# Designing a minibinder for a bacterial SEC-C domain protein

A tryptophan sits in a loop of our target, a bacterial SEC-C domain-containing protein, among neighbours rich in aspartate and glutamate. We follow an 84-residue helical minibinder through a series of mutants, each compared with its parent, the best design up to that point. Every structure and binding outcome here comes from computation, not measurement.

The target: MAASDPCPCGRGERFGSCCGAMHAGAEAPTAERLMRARYSAFVVGDADFLLASWHPGTRPDASEFELEADTKWLRLLVEATELGGPFDQTGTVTFAAIGRTSEGRFEQREHSRFLRGGSTGWQYVDGDSMD

The starting binder: MTEEERLERDFARFLRRYLGFDDELIREVVSSPDLRRRFREGLEAGELSADADEETRRRFARRFKWHVELIFPRRYRRWRRRRQ

In silico complex, binder last:
Amino acid sequence: MAASDPCPCGRGERFGSCCGAMHAGAEAPTAERLMRARYSAFVVGDADFLLASWHPGTRPDASEFELEADTKWLRLLVEATELGGPFDQTGTVTFAAIGRTSEGRFEQREHSRFLRGGSTGWQYVDGDSMD
Amino acid sequence: MTEEERLERDFARFLRRYLGFDDELIREVVSSPDLRRRFREGLEAGELSADADEETRRRFARRFKWHVELIFPRRYRRWRRRRQ
Repeated sequence: MAASDPCPCGRGERFGSCCGAMHAGAEAPTAERLMRARYSAFVVGDADFLLASWHPGTRPDASEFELEADTKWLRLLVEATELGGPFDQTGTVTFAAIGRTSEGRFEQREHSRFLRGGSTGWQYVDGDSMD
Repeated sequence: MTEEERLERDFARFLRRYLGFDDELIREVVSSPDLRRRFREGLEAGELSADADEETRRRFARRFKWHVELIFPRRYRRWRRRRQ
């Protein structure tokens, strides 16, 4: 994905000045921004960013974590946030991600939890599947 | 039966009876060291005991499904589609 492409996270910015900057080392300023950067990492296949932005206590074993090669991510919809702002230490984000594989279209909904800290500014802890 | 064999049978029973997973998804999940560890942690923390309240078990189940979806997303989506 080129820096001048629209960012897949849907904020209306170019990738290089949006999620791409965080993939390159900028800290996420909010939990929502980290969540969007992680979504974009799924889109572009950046497993290193996904693992680096994961809380160490909840991170899956790298040998068991594999990105889906045949998934095309179509849209991200942020439905709600709780805390997670520039002065908060915790936050949550509820979102829906819409994708497609050879088996058809699907929707993945999650209520995700975040803690401030780490090299990425915020860390993803875990979530609840909303199915 | 060894402790590990008992754990594996309890795990498969949880997946089938409580979460409603089909045989294909269960085979993938029982082979995952990460998911087996998470189930063991739930037992040790009392989140899955017969005495745990239903909200506690339901919360663990939602979080556990999230991990299954994370590790086996295609198999999980197949299972979910069949339920709907």

Replacements are always made in the binder, and the residues they are said to touch belong to the target.

## Helices 3 and 4 meet the target

The first mutant changes Leu19 to Val in helix 1 and Asp34 to Thr in helix 3. The starting design has no reliable pose, so neither old residue has known partners. The variant is predicted to bind better and becomes the parent. Thr34 hydrogen bonds to Asp61 and Glu64, while Val19 makes no lasting contact. Removing a negative charge beside these carboxylates plausibly helps, though the two replacements are not tested apart.

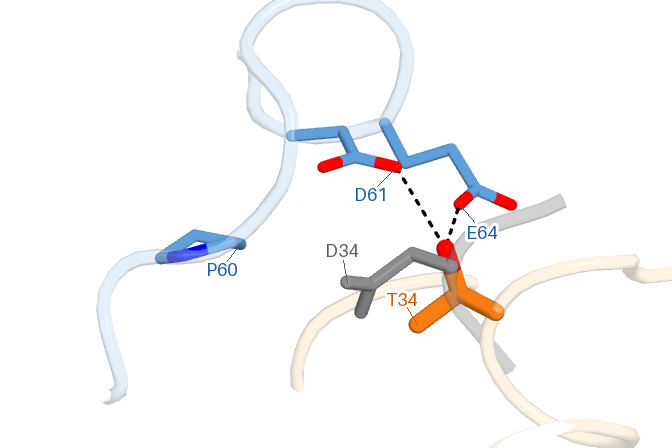
Asp34 to Thr near the target's Pro60, Asp61 and Glu64, with the old side chain gray, the new one orange and target residues blue. Throughout, dashed lines are the polar contacts of just the one model drawn; a bond that most other predictions lack is treated as absent in the text.

Next come Ala50 to Pro, in a loop clear of the target, and three replacements in helix 4: Glu69 to Trp, Leu70 to Glu and Ile71 to Leu. In the parent, Glu69 rests on Gln108, Leu70 on Trp54, Pro60 and Phe65, and Ile71 on Glu64. Predicted binding comes out equivalent, so the parent stays. Trp69 reaches Glu110 as well, Glu70 keeps Trp54 and hydrogen bonds to Tyr124, and Leu71 shifts to Pro60. The binder's Trp66 loses Trp54 and its bond to Glu110, so gains and losses may cancel.

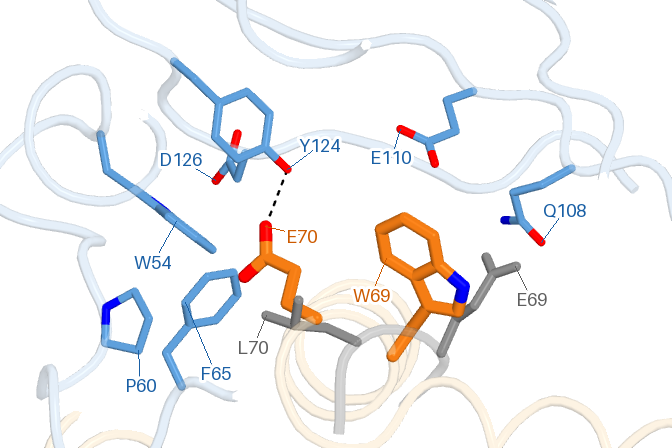
Leu70 to Glu and Glu69 to Trp, with the target's Trp54, Pro60, Phe65, Gln108, Glu110 and Tyr124.

Leu70 to Gln alters that same contact with Trp54, Pro60 and Phe65, this time alone. The model flags it as probably tighter than the parent, and it is kept. Gln70 holds only Trp54, but elsewhere the binder's Arg38 bonds to the Gly57 backbone, and Arg62 and Arg63 form salt bridges with Asp128 and Asp126. A polar, uncharged side chain may let the helix settle closer to this acidic surface.

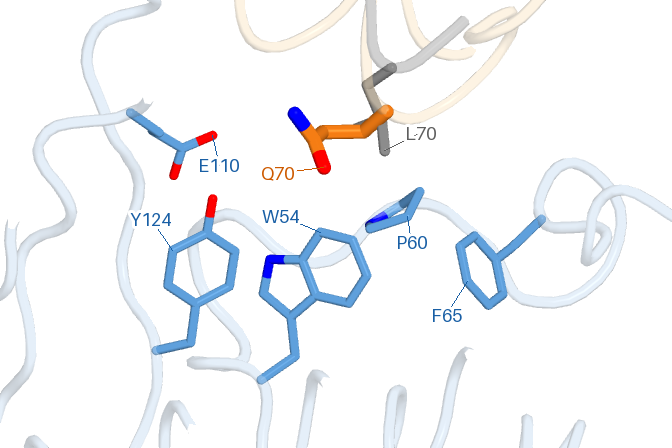
Leu70 to Gln, with the target's Trp54, Pro60, Phe65, Glu110 and Tyr124.

The following mutant combines Pro33 to Arg, Thr34 to Tyr and Trp66 to Ile. Pro33 grazes Glu64, Thr34 bonds to Asp61 and Glu64, and Trp66 spreads over Trp54, Thr58 and Tyr124 through Gly127, with a hydrogen bond to Tyr124. Binding rises in the model, and all three carry forward. Arg33 bonds through its backbone to Glu64. Tyr34 lies along Thr58, Arg59 and Pro60 and hydrogen bonds to the Thr58 backbone. Ile66 fits against Glu110, Gly127, Asp128 and Ser129, while the binder's Arg62 forms a backbone-to-backbone bond with Ser129. The salt bridges of Arg62 and Arg63 go, so better shape matching may compensate, but no single replacement can take the credit.

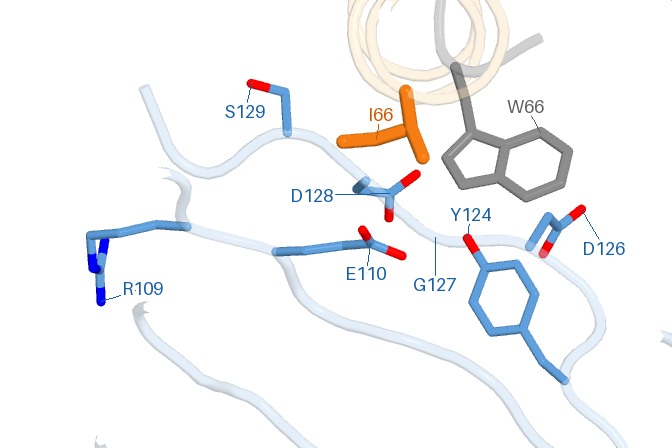
Trp66 to Ile, with the target's Glu110, Tyr124 and Asp126 through Ser129.

## The edges of helices 4 and 5

Phe64 to Leu changes a helix 4 residue that has no regular partner on the target. The variant is predicted to bind about equally and is not kept. Leu64 also stays off the interface. Two outlying binder contacts lapse, Arg74 with Asp70 and Tyr76 with Asp131, apparently at little cost.

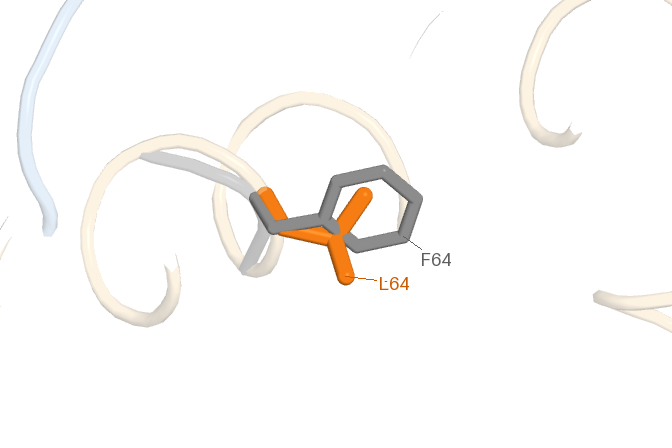
Phe64 to Leu, with no target residue close enough to draw.

Then come Ala61 to Ile, Glu69 to Asn, Arg75 to Leu and Arg81 to Ala. Ala61 and Arg75 sit off the interface, Glu69 leans on Gln108, and Arg81 forms a salt bridge with Glu103. Against the parent, the prediction is better binding, and all four are adopted. Asn69 hydrogen bonds to Gln108, while the other new residues make no steady contact. Trading a carboxylate for an amide near an acidic strand may help, and the Arg81 salt bridge seems dispensable in this combination.

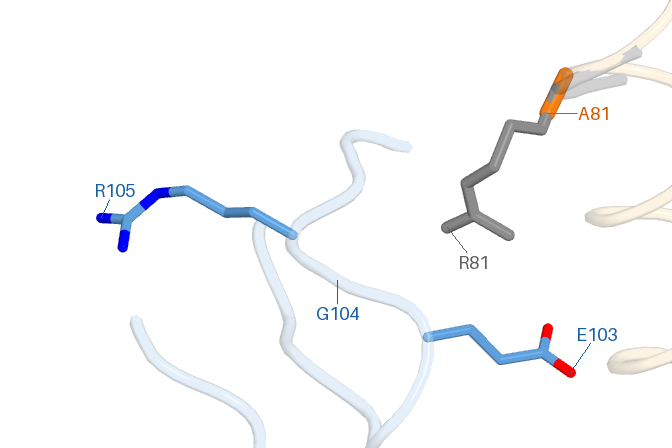
Arg81 to Ala, with the target's Glu103, Gly104 and Arg105.

## The Thr58 loop and the Asp126 strand

Tyr34 to Arg, Leu35 to Phe and Pro73 to Gly arrive together. Tyr34 covers Thr58 through Pro60, Leu35 has no target partner, and Pro73 rests on Glu68. The model flags this mutant as probably far looser than the parent, so it is dropped. No dependable pose emerges. Losing the tyrosine ring or loosening helix 5 with glycine could each contribute.

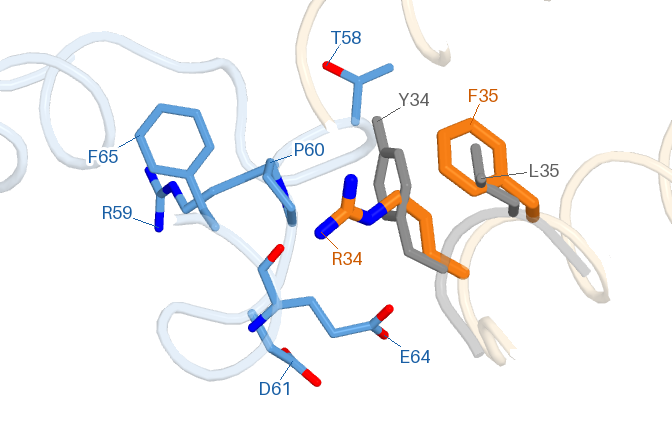
Tyr34 to Arg and Leu35 to Phe, overlaid on the parent's pose, with the target's Thr58 through Phe65.

Arg63 to Tyr replaces a residue that lies against Asp126, close to the like charge of the target's Arg113. Modelled binding drops sharply, and the parent stands. Tyr63 still lies against Asp126, so contact alone is apparently not enough. The arginine's attraction to this acidic strand probably outweighs any repulsion from Arg113.

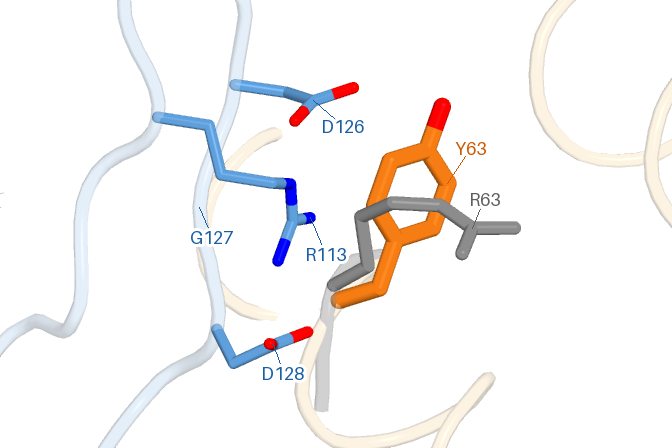
Arg63 to Tyr, with the target's Arg113, Asp126, Gly127 and Asp128.

Another mutant pairs Arg38 to Tyr with Arg62 to Asp. Arg38 bonds to the Gly57 backbone, while Arg62 rests on Asp128 and bonds backbone to backbone with Ser129. The variant is expected to bind far worse and is set aside. Tyr38 loses touch with the target, and Asp62 keeps only the backbone bond. Removing two positive charges and putting a negative one near Asp128 is a likely cause.

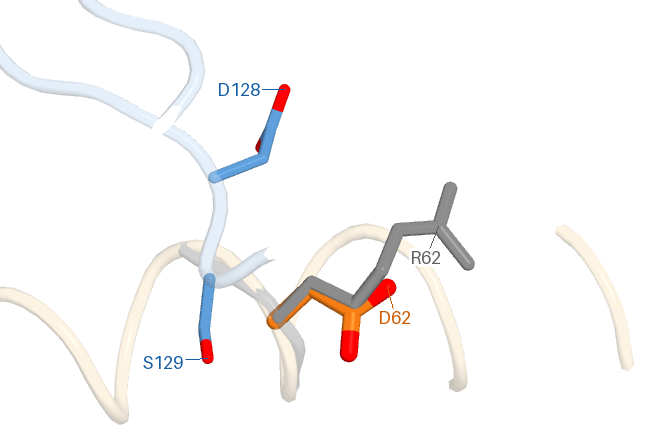
Arg62 to Asp, with the target's Asp128 and Ser129.

## Around Pro60 and Asp61

His67 to Gly and Ile71 to Asn change a residue that brushes Asp126 and one that packs against Pro60. Compared with the parent, the computed result is far worse, and neither is kept. Gly67 makes no contact, and Asn71 only skims Pro60 and Glu64. The mutant gives up a hydrophobic contact, and glycine may also destabilize helix 4.

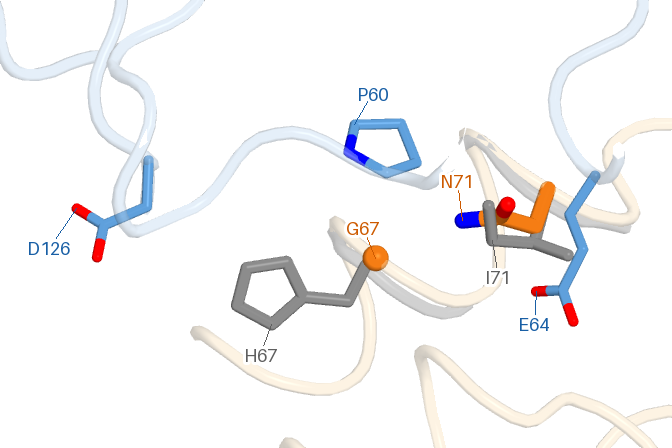
Ile71 to Asn and His67 to Gly, with the target's Pro60, Glu64 and Asp126.

Arg33 to His replaces a side chain that, in the current parent, forms a salt bridge with Asp61. The model rates it as probably indistinguishable from the parent, which remains in place. His33 bonds to Glu64 through its backbone, something that needs no particular side chain. This salt bridge appears to add little.

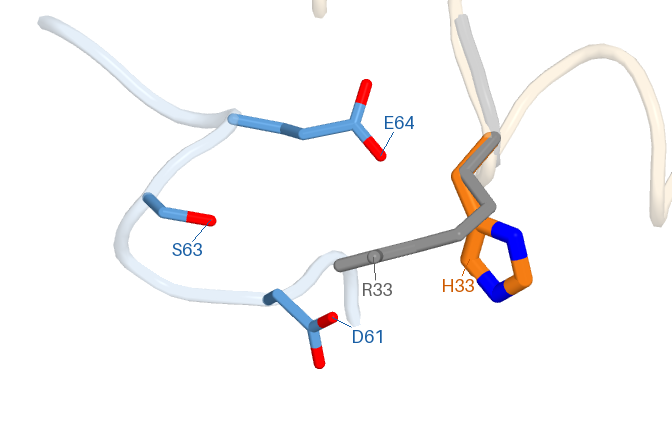
Arg33 to His, with the target's Asp61, Ser63 and Glu64.

## Across the target's strands

Asn69 to Asp and Pro73 to Val alter the hydrogen bond to Gln108 and the contact with Glu68. Predicted binding falls steeply, and the mutant is discarded. It has no reliable pose. Asp69 brings a negative charge back near acidic residues, though earlier parents managed a pose with Glu there, so losing the proline may matter too.

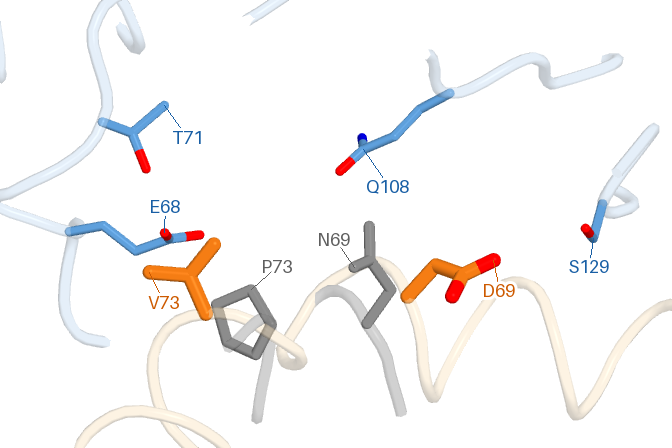
Asn69 to Asp and Pro73 to Val, overlaid on the parent's pose, with the target's Glu68, Thr71, Gln108 and Ser129.

Next are Arg62 to Glu, Ile66 to Tyr and Arg77 to Lys. Arg62 meets Asp128 and Ser129, Ile66 sits on Glu110 and Gly127 through Ser129, and Arg77 pairs with Glu68 while resting on Phe106. The variant probably binds far worse, by the model's estimate, and is not kept. Lys77 preserves the old contacts and adds a bond to Gln108, but Glu62 hardly reaches its partners. Tyr66 bonds to Tyr124, while the binder's Gln70 loses the bond it makes to that residue in the parent. Charge reversal at 62 and crowding at 66 are both plausible causes.

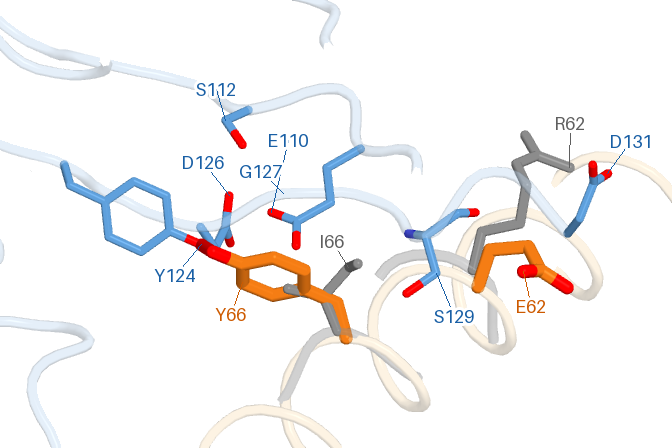
Ile66 to Tyr and Arg62 to Glu, with the target's Glu110, Tyr124, Asp126, Gly127 and Ser129.

Arg63 to Lys, Ile66 to Phe, Tyr76 to Asn and Arg80 to Gly follow. In the parent, Arg63 meets Asp126, Ile66 lies on Glu110 and Gly127 through Ser129, Tyr76 grazes Ser129, and Arg80 bonds to the Glu107 backbone. Predicted binding is far below the parent's, so none carries forward. With no trustworthy pose, contacts cannot explain the result. Lysine keeps the charge at 63, but the other changes hide whether that is sufficient.

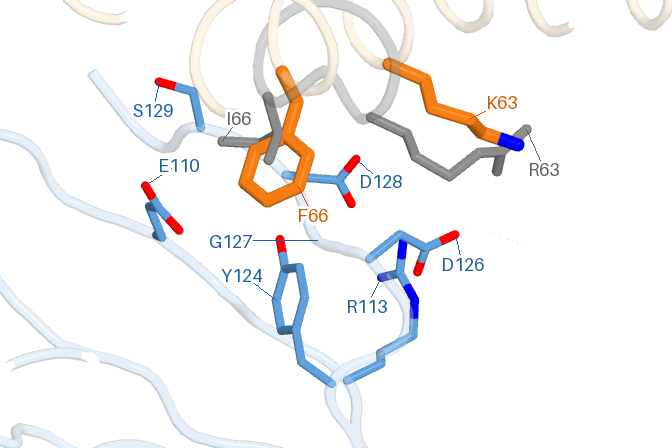
Ile66 to Phe and Arg63 to Lys, with the target's Glu110, Arg113, Tyr124 and Asp126 through Ser129.

## The Thr58 loop and its neighbours

Tyr34 to Ser changes only the residue that covers Thr58 through Pro60 and bonds to the Thr58 backbone. The model flags it as probably much looser, and the parent stays. Ser34 hydrogen bonds to Glu64 and the Asp61 backbone, much like the earlier threonine, but no longer covers the loop. Those bonds apparently cannot replace the ring and its reach to Thr58.

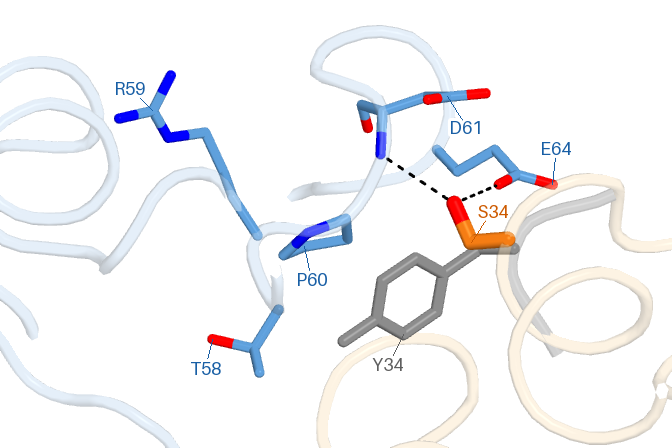
Tyr34 to Ser, with the target's Thr58 through Asp61 and Glu64.

Tyr34 to Phe comes with Asn69 to Val, Arg77 to Lys and Arg78 to Asn. The old residues hold the Thr58 loop, Gln108, Glu68 with Phe106, and Glu103, respectively. Binding drops a long way in the model, and the mutant is left behind. Most packing survives, as does the Glu68 salt bridge. However, Phe34 lacks the hydroxyl to bond to Thr58, Val69 cannot bond to Gln108, and Asn78 loses the Glu103 salt bridge. These polar losses may add up.

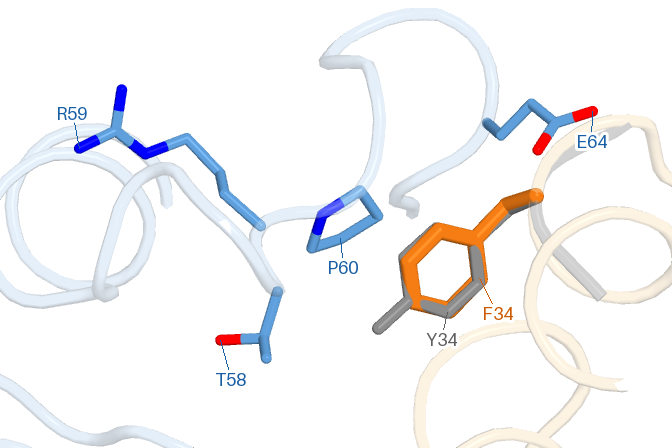
Tyr34 to Phe, with the target's Thr58, Arg59, Pro60 and Glu64.

Arg38 to Val and Arg63 to Glu replace the partners of the Gly57 backbone and Asp126. The variant is predicted to bind far worse and is not kept. Val38 loses contact, the binder's Tyr34 stops packing on Thr58, and Glu63 puts a negative charge beside Asp126. Repulsion there would fit the idea that position 63 prefers a positive charge.

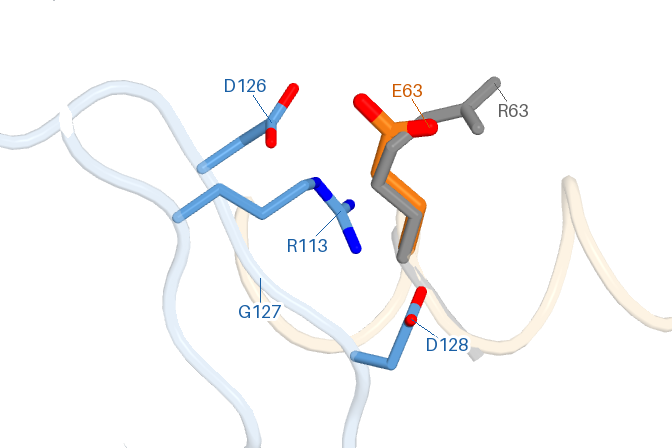
Arg63 to Glu, with the target's Arg113, Asp126, Gly127 and Asp128.

## What this target wants

The best design is the sixth mutant, which accumulates Val19, Arg33, Tyr34, Ile61, Ile66, Asn69, Gln70, Leu75 and Ala81. It is predicted to bind far better than the start, with a confidently modelled interface.

Its sequence: MTEEERLERDFARFLRRYVGFDDELIREVVSSRYLRRRFREGLEAGELSADADEETRRRFIRRFKIHVNQIFPRLYRRWRARRQ

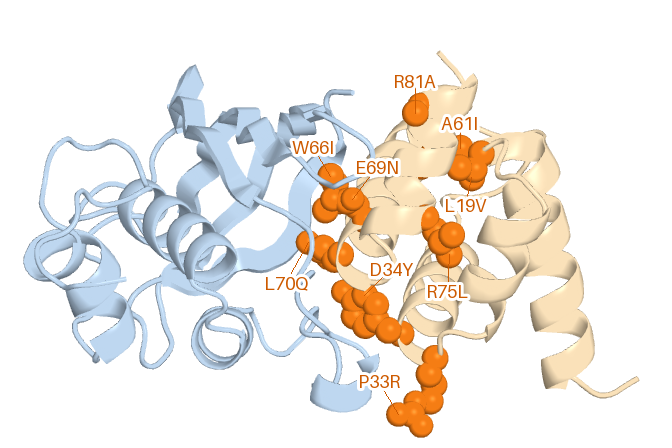
The final complex, with the target pale blue, the binder pale orange and side chains that differ from the start as orange spheres.

Single replacements give the clearest guidance. The predictions favor tyrosine at binder position 34 to cover the target's Thr58 through Pro60, arginine at 63 beside Asp126, and glutamine over leucine at 70, against Trp54 and Tyr124. Position 33 also accepts histidine, and 64 accepts leucine.

Combined replacements give softer evidence. They favor arginine at 38 for the Gly57 backbone and at 62 for Asp128, a compact hydrophobic residue at 66 over Gly127, a neutral amide at 69 for Gln108, isoleucine at 71 on Pro60, and proline at 73. In helix 5, Arg77, Arg78 and Arg80 reach the target's Glu68, Glu103 and Glu107 backbone, though none is tested alone.

The predictions argue against acidic residues at 62, 63 and 69 and a small side chain at 34, and more tentatively against aromatic rings at 66 and glycine in the contacting helices. Overall, they favor a binder that meets this acidic surface with well-placed arginines and neutral amides, and lays a tyrosine along its loop.